# Replacements at the interface of an antibody Fv with a ferredoxin-type protein

The target was a 4Fe-4S ferredoxin-type domain-containing protein from Bacillota: MKLKIDLSQQCVGCRQCEATCSVVHSGAFSPWLSRVHIARNESTLECTPIICRHCKKALCAAACPVGAIQMSDAGALVVDPAVCIGCKACVEACPFHAMHFNEDDDCAFKCDLCGGKPQCALVCPAHVLVCEE

The starting binder was an antibody Fv with heavy and light variable domains: VH: DVQLQESGPSLVKPSQTLSLTCSVTGDYDEEDDWSWIRKFPGNRLEYMGYVYEGEVIRYNPSLKSRISITRDTSKNQYYLDLNSVTTEDTATYYCANFQGDYWGQGTLVTVSA VL: DIVLTQSPATLSVTPGNSVSLSCRASQSVYRLLHWYQQKSHESPRLLIKYASTLESGIPSRFSGSGSGTDFTLSINSVETEDFGMYFCQQYSVQGSTFGGGTKLEIK

Structure prediction before any mutation:
């Protein structure tokens, strides 16, 4: 299972993926708690989703000194908040900028594929975010 | 098992482009992650560039204006092009996966008139 | 540019003794540091990945420690097959670099 960006489609910047992701994971409509973010180029107005790739040789997991980032049954790398010590090493290590940090909880967080059914792909009206087997 | 092998010319003239191919055989599942490294006379290793997850490309800044790293997924081949070579580019060239657990045997390239 | 400084440049040891090789980074690389062995006329061989994880097939007399900027490769009870060059390598979002190497030779 893999969450991808369909490069043949154009993101319209609606940010429904951000809203859905934050509600599903935090119970609130909080864009800064979304695990997907839309980057907008202010010069061209092009929009690009920023998503985790769930890398095979993940630098975020490798950088973690306490082993807080482990593979789930759904094939997603997930942060265990009970183990995380708030050091931000994983945030600095991700070349996709898809590792996030919650300052209120002193904990990193990232996409977990919603346990195997990515909700951001289901709500994307332009089908830019797609889920592949 | 998995084998990586570099191929290309062993002699290149100054100002020309050095072009190398890395061929992969065996049951290899890291096709999106590769790198090129070279070893100079005197046992100094230099990382030339890598591709991570098929998307992130990082070149050594000293080579950035001259280097290109590409692939042909249909042939399981990875390519290195180094433009405008000089005698200081004489080295043994290696391909490797990003993790560094698979290396080719290396190919010596001499740059001389 | 992250510079890796390896010391000593050459280390002479009698087989059976233990040694430690140093790699120091100019800025934090967290745990993203590898150790390689390279013998004459061979390709580099990965020994330790991510500062401290022993690669499969590498003898347990090799170990790695450290994080941030200071890293150590230790060889407990050096054997004759261990002589050669040792390199550290880091990789970060900025790119990758190698250290200058330590030559381990017989005393």

All structures and binding outcomes described here were computed rather than measured. Numbering runs sequentially along each chain; binder residues are marked heavy or light, and all others belong to the target.

The site comprised a basic edge (R53, K56, K57), a hydrophobic patch (C55, L59, P95, F96) and a helical flank (A62, A63, A89, V91, E92, A93). Initially, heavy Y52 lay across the patch, heavy-chain glutamates met the basic edge, and the light chain reached the flank.

## The hydrophobic patch and its margins

Trial 1 combined Y to D at heavy position 52, V to W at heavy position 56 and L to F at light position 32. Relative to the starting design, these replacements made the predicted interaction far weaker. Heavy Y52 had covered the patch and hydrogen-bonded to the backbone of K57 and L59, heavy V56 had touched P95 and F96, and light L32 had rested on L59, A62 and A63. The variant could not be placed reliably, so lost aromatic packing and crowding were only possible explanations.

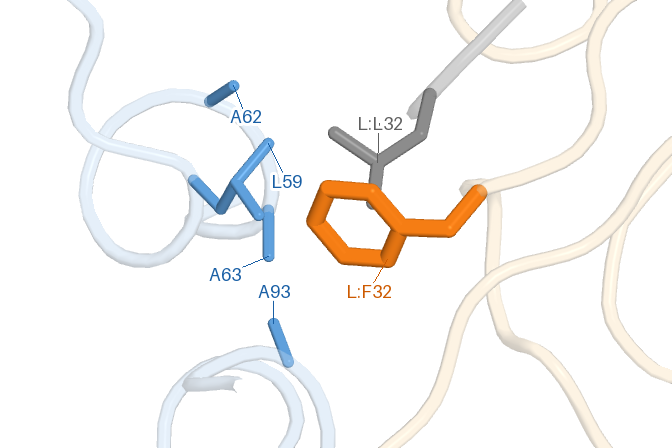
L to F at light position 32 near target L59, A62, A63 and A93, with the old side chain gray, the new one orange and target residues blue. These views use one predicted model apiece and draw its polar contacts as dashes; the discussion ignores those that don't recur across predictions.

Trial 2 introduced E to Y at heavy position 31, V to F at heavy position 56 and Y to K at light position 50. The predicted affinity trailed far behind that of the starting design, still the running best. Heavy E31 had lacked a steady partner, whereas heavy V56 had met the patch and light Y50 had touched A62. Added bulk or charge may have suited those nonpolar contacts poorly, but no dependable binding geometry emerged.

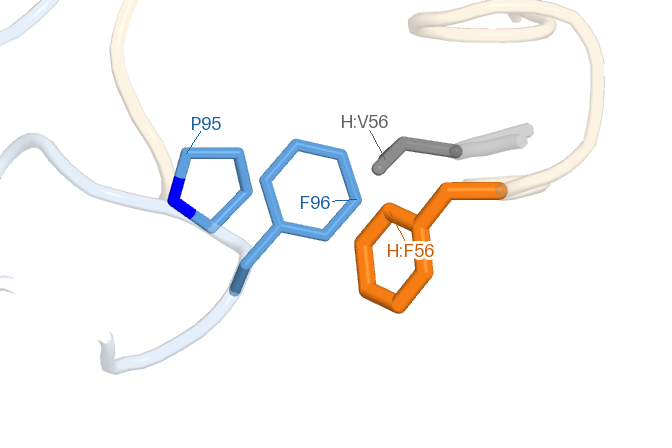
V to F at heavy position 56 beside target P95 and F96.

## The basic edge and the helical flank

Trial 3 comprised E to P at heavy position 30, Q to E at heavy position 99 and V to N at light position 93. With these replacements, the predicted affinity rose sharply, and all three were carried forward. Light V93 had touched P95; light N93 instead lay against E92 and H97, hydrogen-bonding through its side chain to the V91 backbone and through its main chain to that of E92. Heavy P30 gave up a salt bridge to K57, which heavy E99 only grazed, but heavy D29 and heavy E31 now paired with K57 and K56, respectively. The new hydrogen bonds plausibly helped, although no replacement was tested alone.

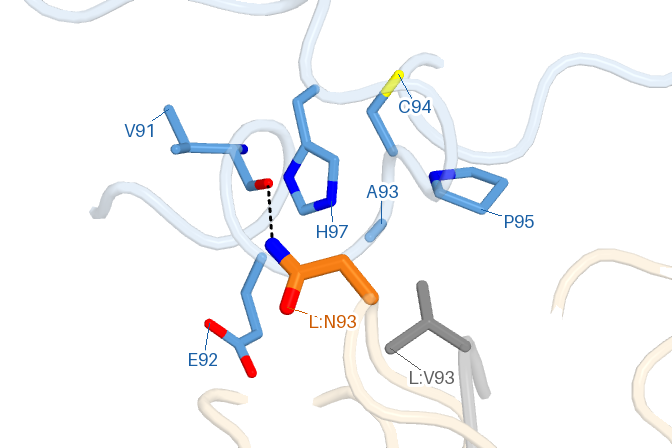
V to N at light position 93 among target V91, E92, P95 and H97.

Trial 4 changed Y to T at light position 30. Predicted binding was on par with that of the running best, which was retained. The tyrosine had spanned C87, K88, A89 and E92, while threonine reached only the last two, suggesting that the ring's extra reach was dispensable.

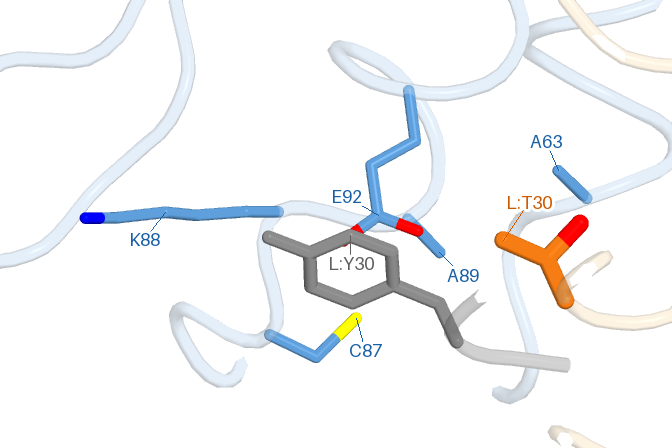
Y to T at light position 30 near target C87, K88, A89 and E92.

Trial 5 combined D to F at heavy position 32, I to M at heavy position 57 and L to M at light position 32. The computed binding outlook was strongly negative. Heavy F32 could not keep the aspartate's salt bridge to K57, and heavy M57 lost the isoleucine's hold on P95 and F96. Light M32 still touched A63 and A93 but no longer E92. Any of these losses could have contributed.

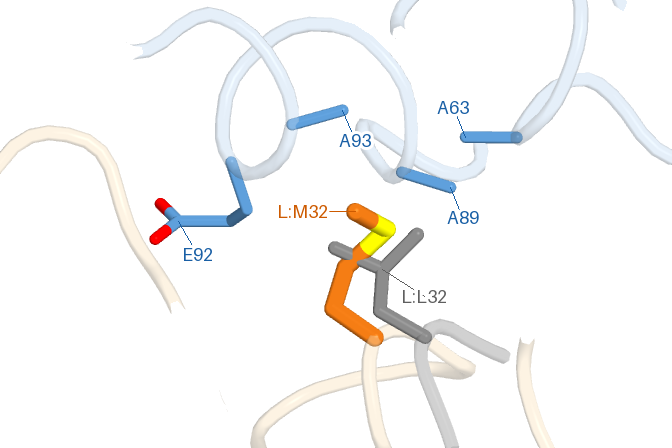
L to M at light position 32 near target A63, A89, E92 and A93.

## Light CDR3 and the other contact loops

Trial 6 paired Y to I at heavy position 52 with N to Y at light position 93. This variant of the running best was predicted to be a far weaker binder. It removed both the ring covering the patch and the amide bonded to the V91 backbone. Either loss might have mattered, but the modelled complex was too uncertain to separate them.

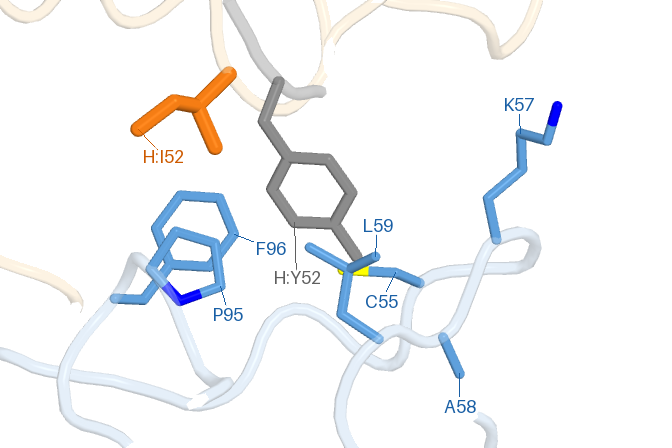
Y to I at heavy position 52 near target C55, K57, L59, P95 and F96.

Trial 7 introduced Y to D at light position 30 and N to K at light position 93. Relative to the running best, the pair greatly weakened the predicted interaction, and no trustworthy placement was found. Aspartate may have been repelled by E92, which the tyrosine had touched, while the long, charged lysine probably could not reproduce the asparagine's bond to V91.

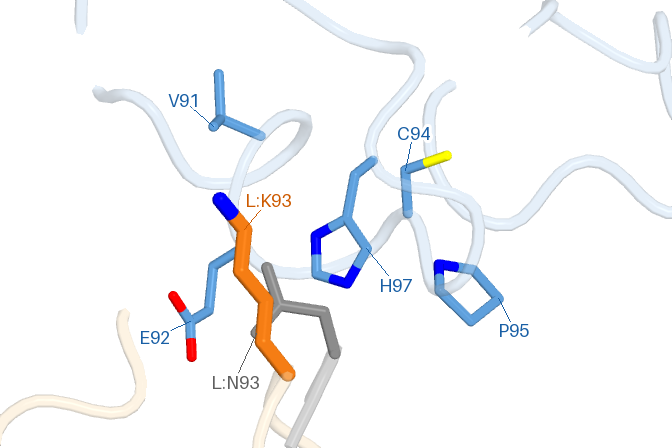
N to K at light position 93, laid onto the earlier design's pose beside target V91, E92 and H97.

Trial 8 comprised Y to V at heavy position 50, S to L at light position 92 and N to F at light position 93. The computed affinity fell far short of that of the running best. Heavy V50 lost the tyrosine's contact with P95, while light L92 still met E92. Light F93 preserved the main-chain bond and the packing against E92 and H97, but its ring could not hydrogen-bond to V91. The binder also shifted and rearranged its salt bridges, obscuring the individual effects.

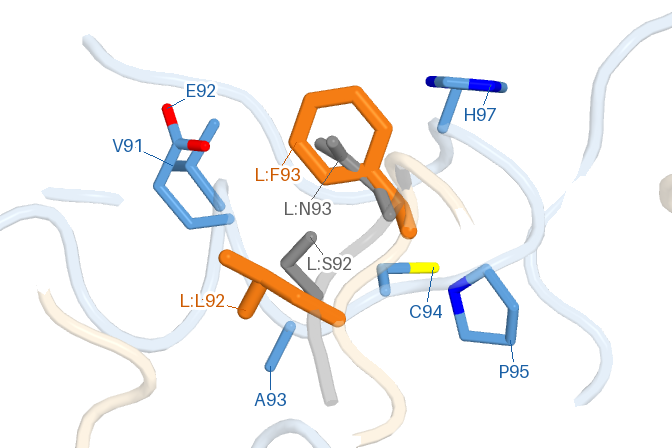
N to F at light position 93 and S to L at light position 92 near target V91, E92 and H97.

Trial 9 combined E to F at heavy position 53, E to T at heavy position 55 and L to K at light position 32. With these replacements, the expected affinity fell steeply. Heavy E53 had touched C55 and F96, heavy E55 had paired with R53, and light L32 had sat against A63, E92 and A93. The new contacts could not be established, although removing a salt bridge and placing a charge among alanines were both plausible costs.

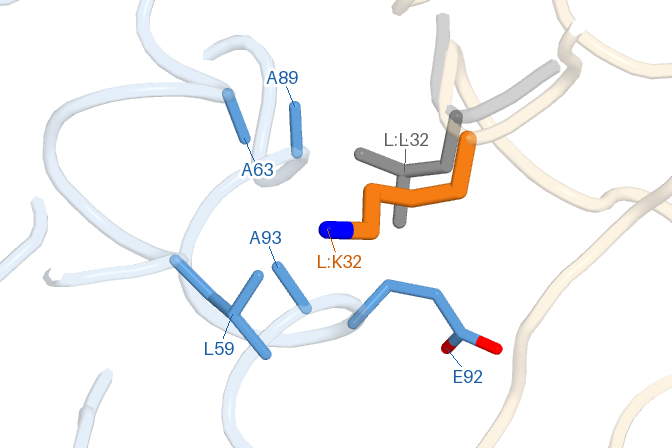
L to K at light position 32, laid onto the earlier design's pose beside target A63, E92 and A93.

Trial 10 changed S to T at light position 92. Predicted binding was better than that of the running best, and the replacement was kept. Both side chains lay against E92, but light N93 now gained a further hydrogen bond to the E92 backbone, and light Q94 also bonded to E92. The branched threonine may have steadied the loop, outweighing the contacts lost between light Y30 and C87 and between light R31 and A62.

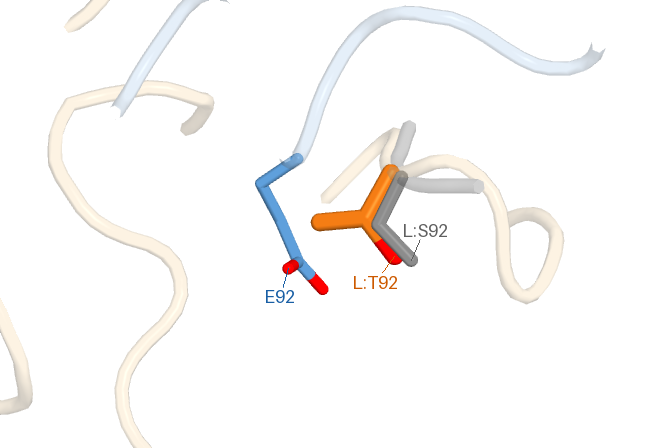
S to T at light position 92 beside target E92.

## The CDR1 loops and their surroundings

Trial 11 paired D to F at heavy position 33 with D to E at heavy position 101. The computed outlook was neutral, and neither replacement was retained. The aspartates had made no stable target contacts, whereas heavy F33 covered L59, P95 and F96 and heavy E101 formed a salt bridge with K57. However, heavy Y52 lost its bonds to the K57 and L59 backbone and heavy D29 its bridge to K57, perhaps cancelling the gains.

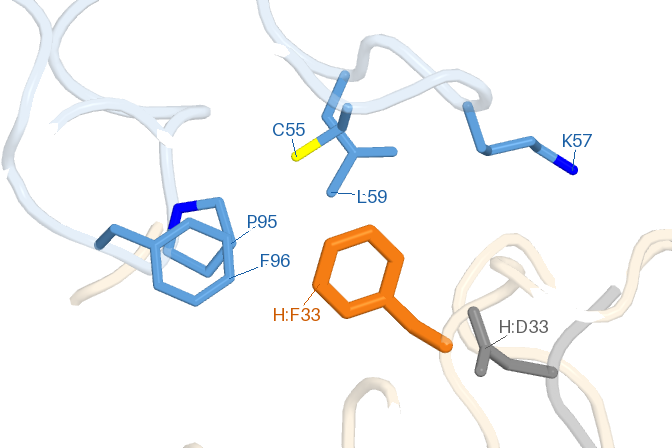
D to F at heavy position 33 near target L59, P95 and F96.

Trial 12 introduced Y to I at light position 30, L to H at light position 32 and Y to W at light position 50. This variant was modelled as a much weaker binder than the running best. Light I30 lost contact with E92, light H32 left A63 and bonded to the A89 backbone, and light W50 remained on A62 and A63. A polar histidine may have fitted the alanine-rich flank poorly, but the contacts did not clearly explain so large a decline.

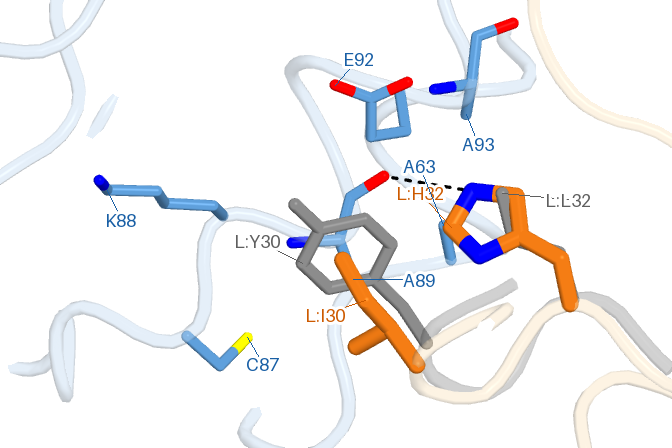
L to H at light position 32 and Y to I at light position 30 near target A63, K88, A89, E92 and A93.

Trial 13 combined I to L at heavy position 57, L to D at light position 32 and N to E at light position 93. Relative to the running best, they made the predicted interaction far weaker. The binder adopted a different pose: heavy L57 exchanged P95 for R53, light D32 left the flank for H97, and light E93 abandoned the V91 and E92 backbone for I50, F96 and a salt bridge with R53. Repulsion between the new carboxylates and E92 may have disfavored the original arrangement.

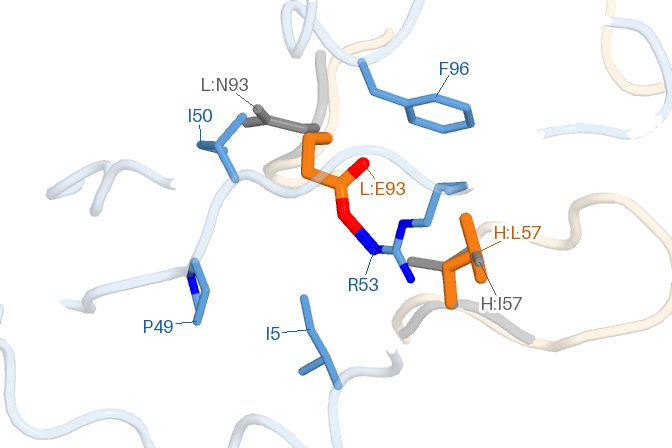
N to E at light position 93 and I to L at heavy position 57 near target I50, R53 and F96, with the old binder laid onto the new pose.

Trial 14 paired D to F at heavy position 33 with Y to G at light position 91. The predicted affinity exceeded that of the running best, and both were carried forward. Heavy F33 again reached L59, P95 and F96, and heavy Y52 again lost its bonds to the target backbone. Light position 91 had no steady target contact before or after. Since the same phenylalanine had brought no net gain in trial 11, removing the tyrosine may have made room for it or relaxed light CDR3, although glycine was never tested alone.

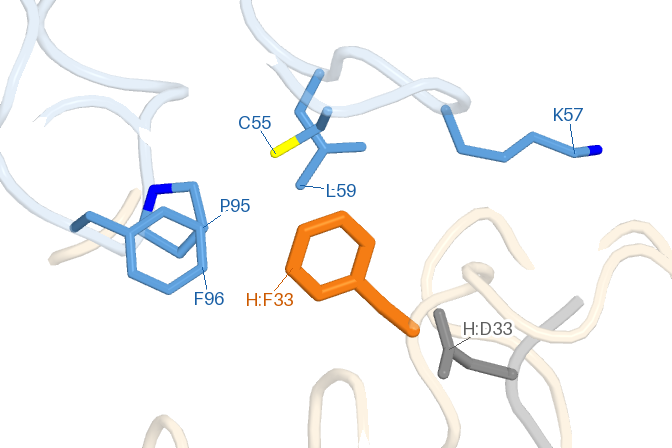
D to F at heavy position 33 among target C55, K57, L59, P95 and F96.

Trial 15 introduced E to V at heavy position 31 and Y to F at light position 50. With these replacements, the predicted affinity stayed about where it was, and the running best stood. Heavy V31 lost the glutamate's salt bridge to K2 but still touched K56, which gained heavy D29 as a partner. Light F50 remained on A62 and A63, suggesting that the hydroxyl added little.

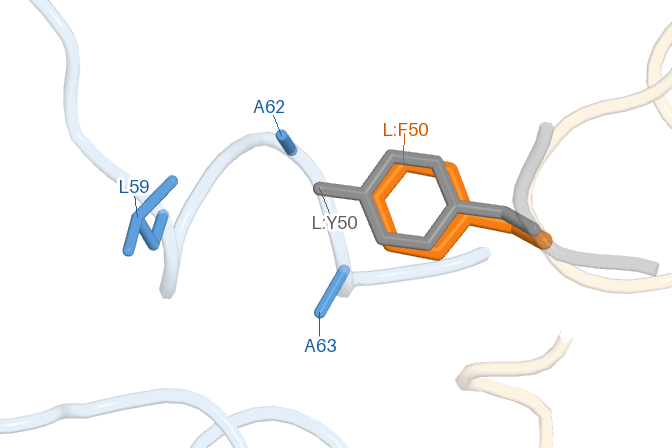
Y to F at light position 50 near target L59, A62 and A63.

Trial 16 paired E to D at heavy position 31 with Y to R at light position 30. Predicted binding was comparable to that of the running best, and neither was adopted. Heavy D31 formed its salt bridge with K56 instead of K2. Light R30 preserved the contacts with K88, A89 and E92; its proximity to the like-charged K88 and the loss of the light Q94 hydrogen bond brought no evident net penalty.

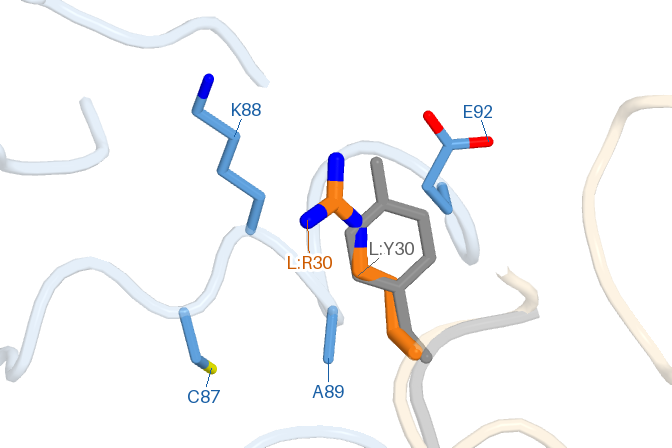
Y to R at light position 30 near target C87, K88, A89 and E92.

## The interface as a whole

The best design overall came from trial 14 and was predicted to bind far better than the start: VH: DVQLQESGPSLVKPSQTLSLTCSVTGDYDPEDFWSWIRKFPGNRLEYMGYVYEGEVIRYNPSLKSRISITRDTSKNQYYLDLNSVTTEDTATYYCANFEGDYWGQGTLVTVSA VL: DIVLTQSPATLSVTPGNSVSLSCRASQSVYRLLHWYQQKSHESPRLLIKYASTLESGIPSRFSGSGSGTDFTLSINSVETEDFGMYFCQQGTNQGSTFGGGTKLEIK

Its confidently modelled complex carried heavy P30, heavy F33, heavy E99, light G91, light T92 and light N93.

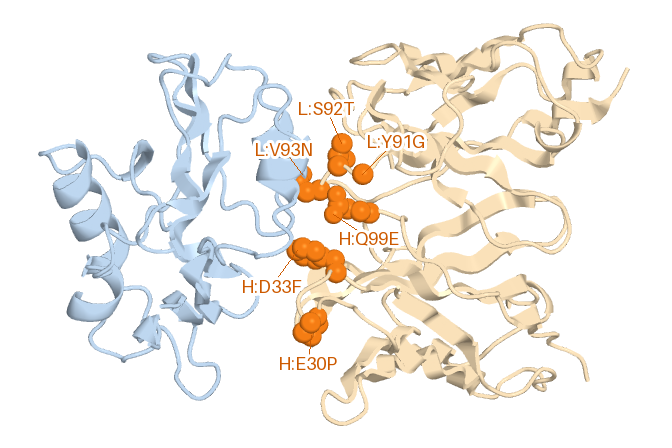
The final complex, with the target pale blue, the binder pale orange and side chains that differ from the start as orange spheres.

Over the hydrophobic patch, the predictions favored aromatic and branched nonpolar side chains: tyrosines at heavy positions 50 and 52, heavy I57, heavy F98, and heavy F33 when accompanied by light G91. Along the target backbone from V91 to C94, they favored the compact amide of light N93 next to light T92, the only replacement that helped in isolation. The flank was best served by leucine at light position 32 and an aromatic ring at light position 50, and the basic edge by carboxylates such as heavy D32 and heavy E55. Light position 30 and heavy position 31 tolerated some variety.

The predictions disfavored every variant that replaced heavy Y52, light L32 or light N93, including those that put acidic residues where the binder had met E92. Those replacements always came with others, so their individual costs remained inferences.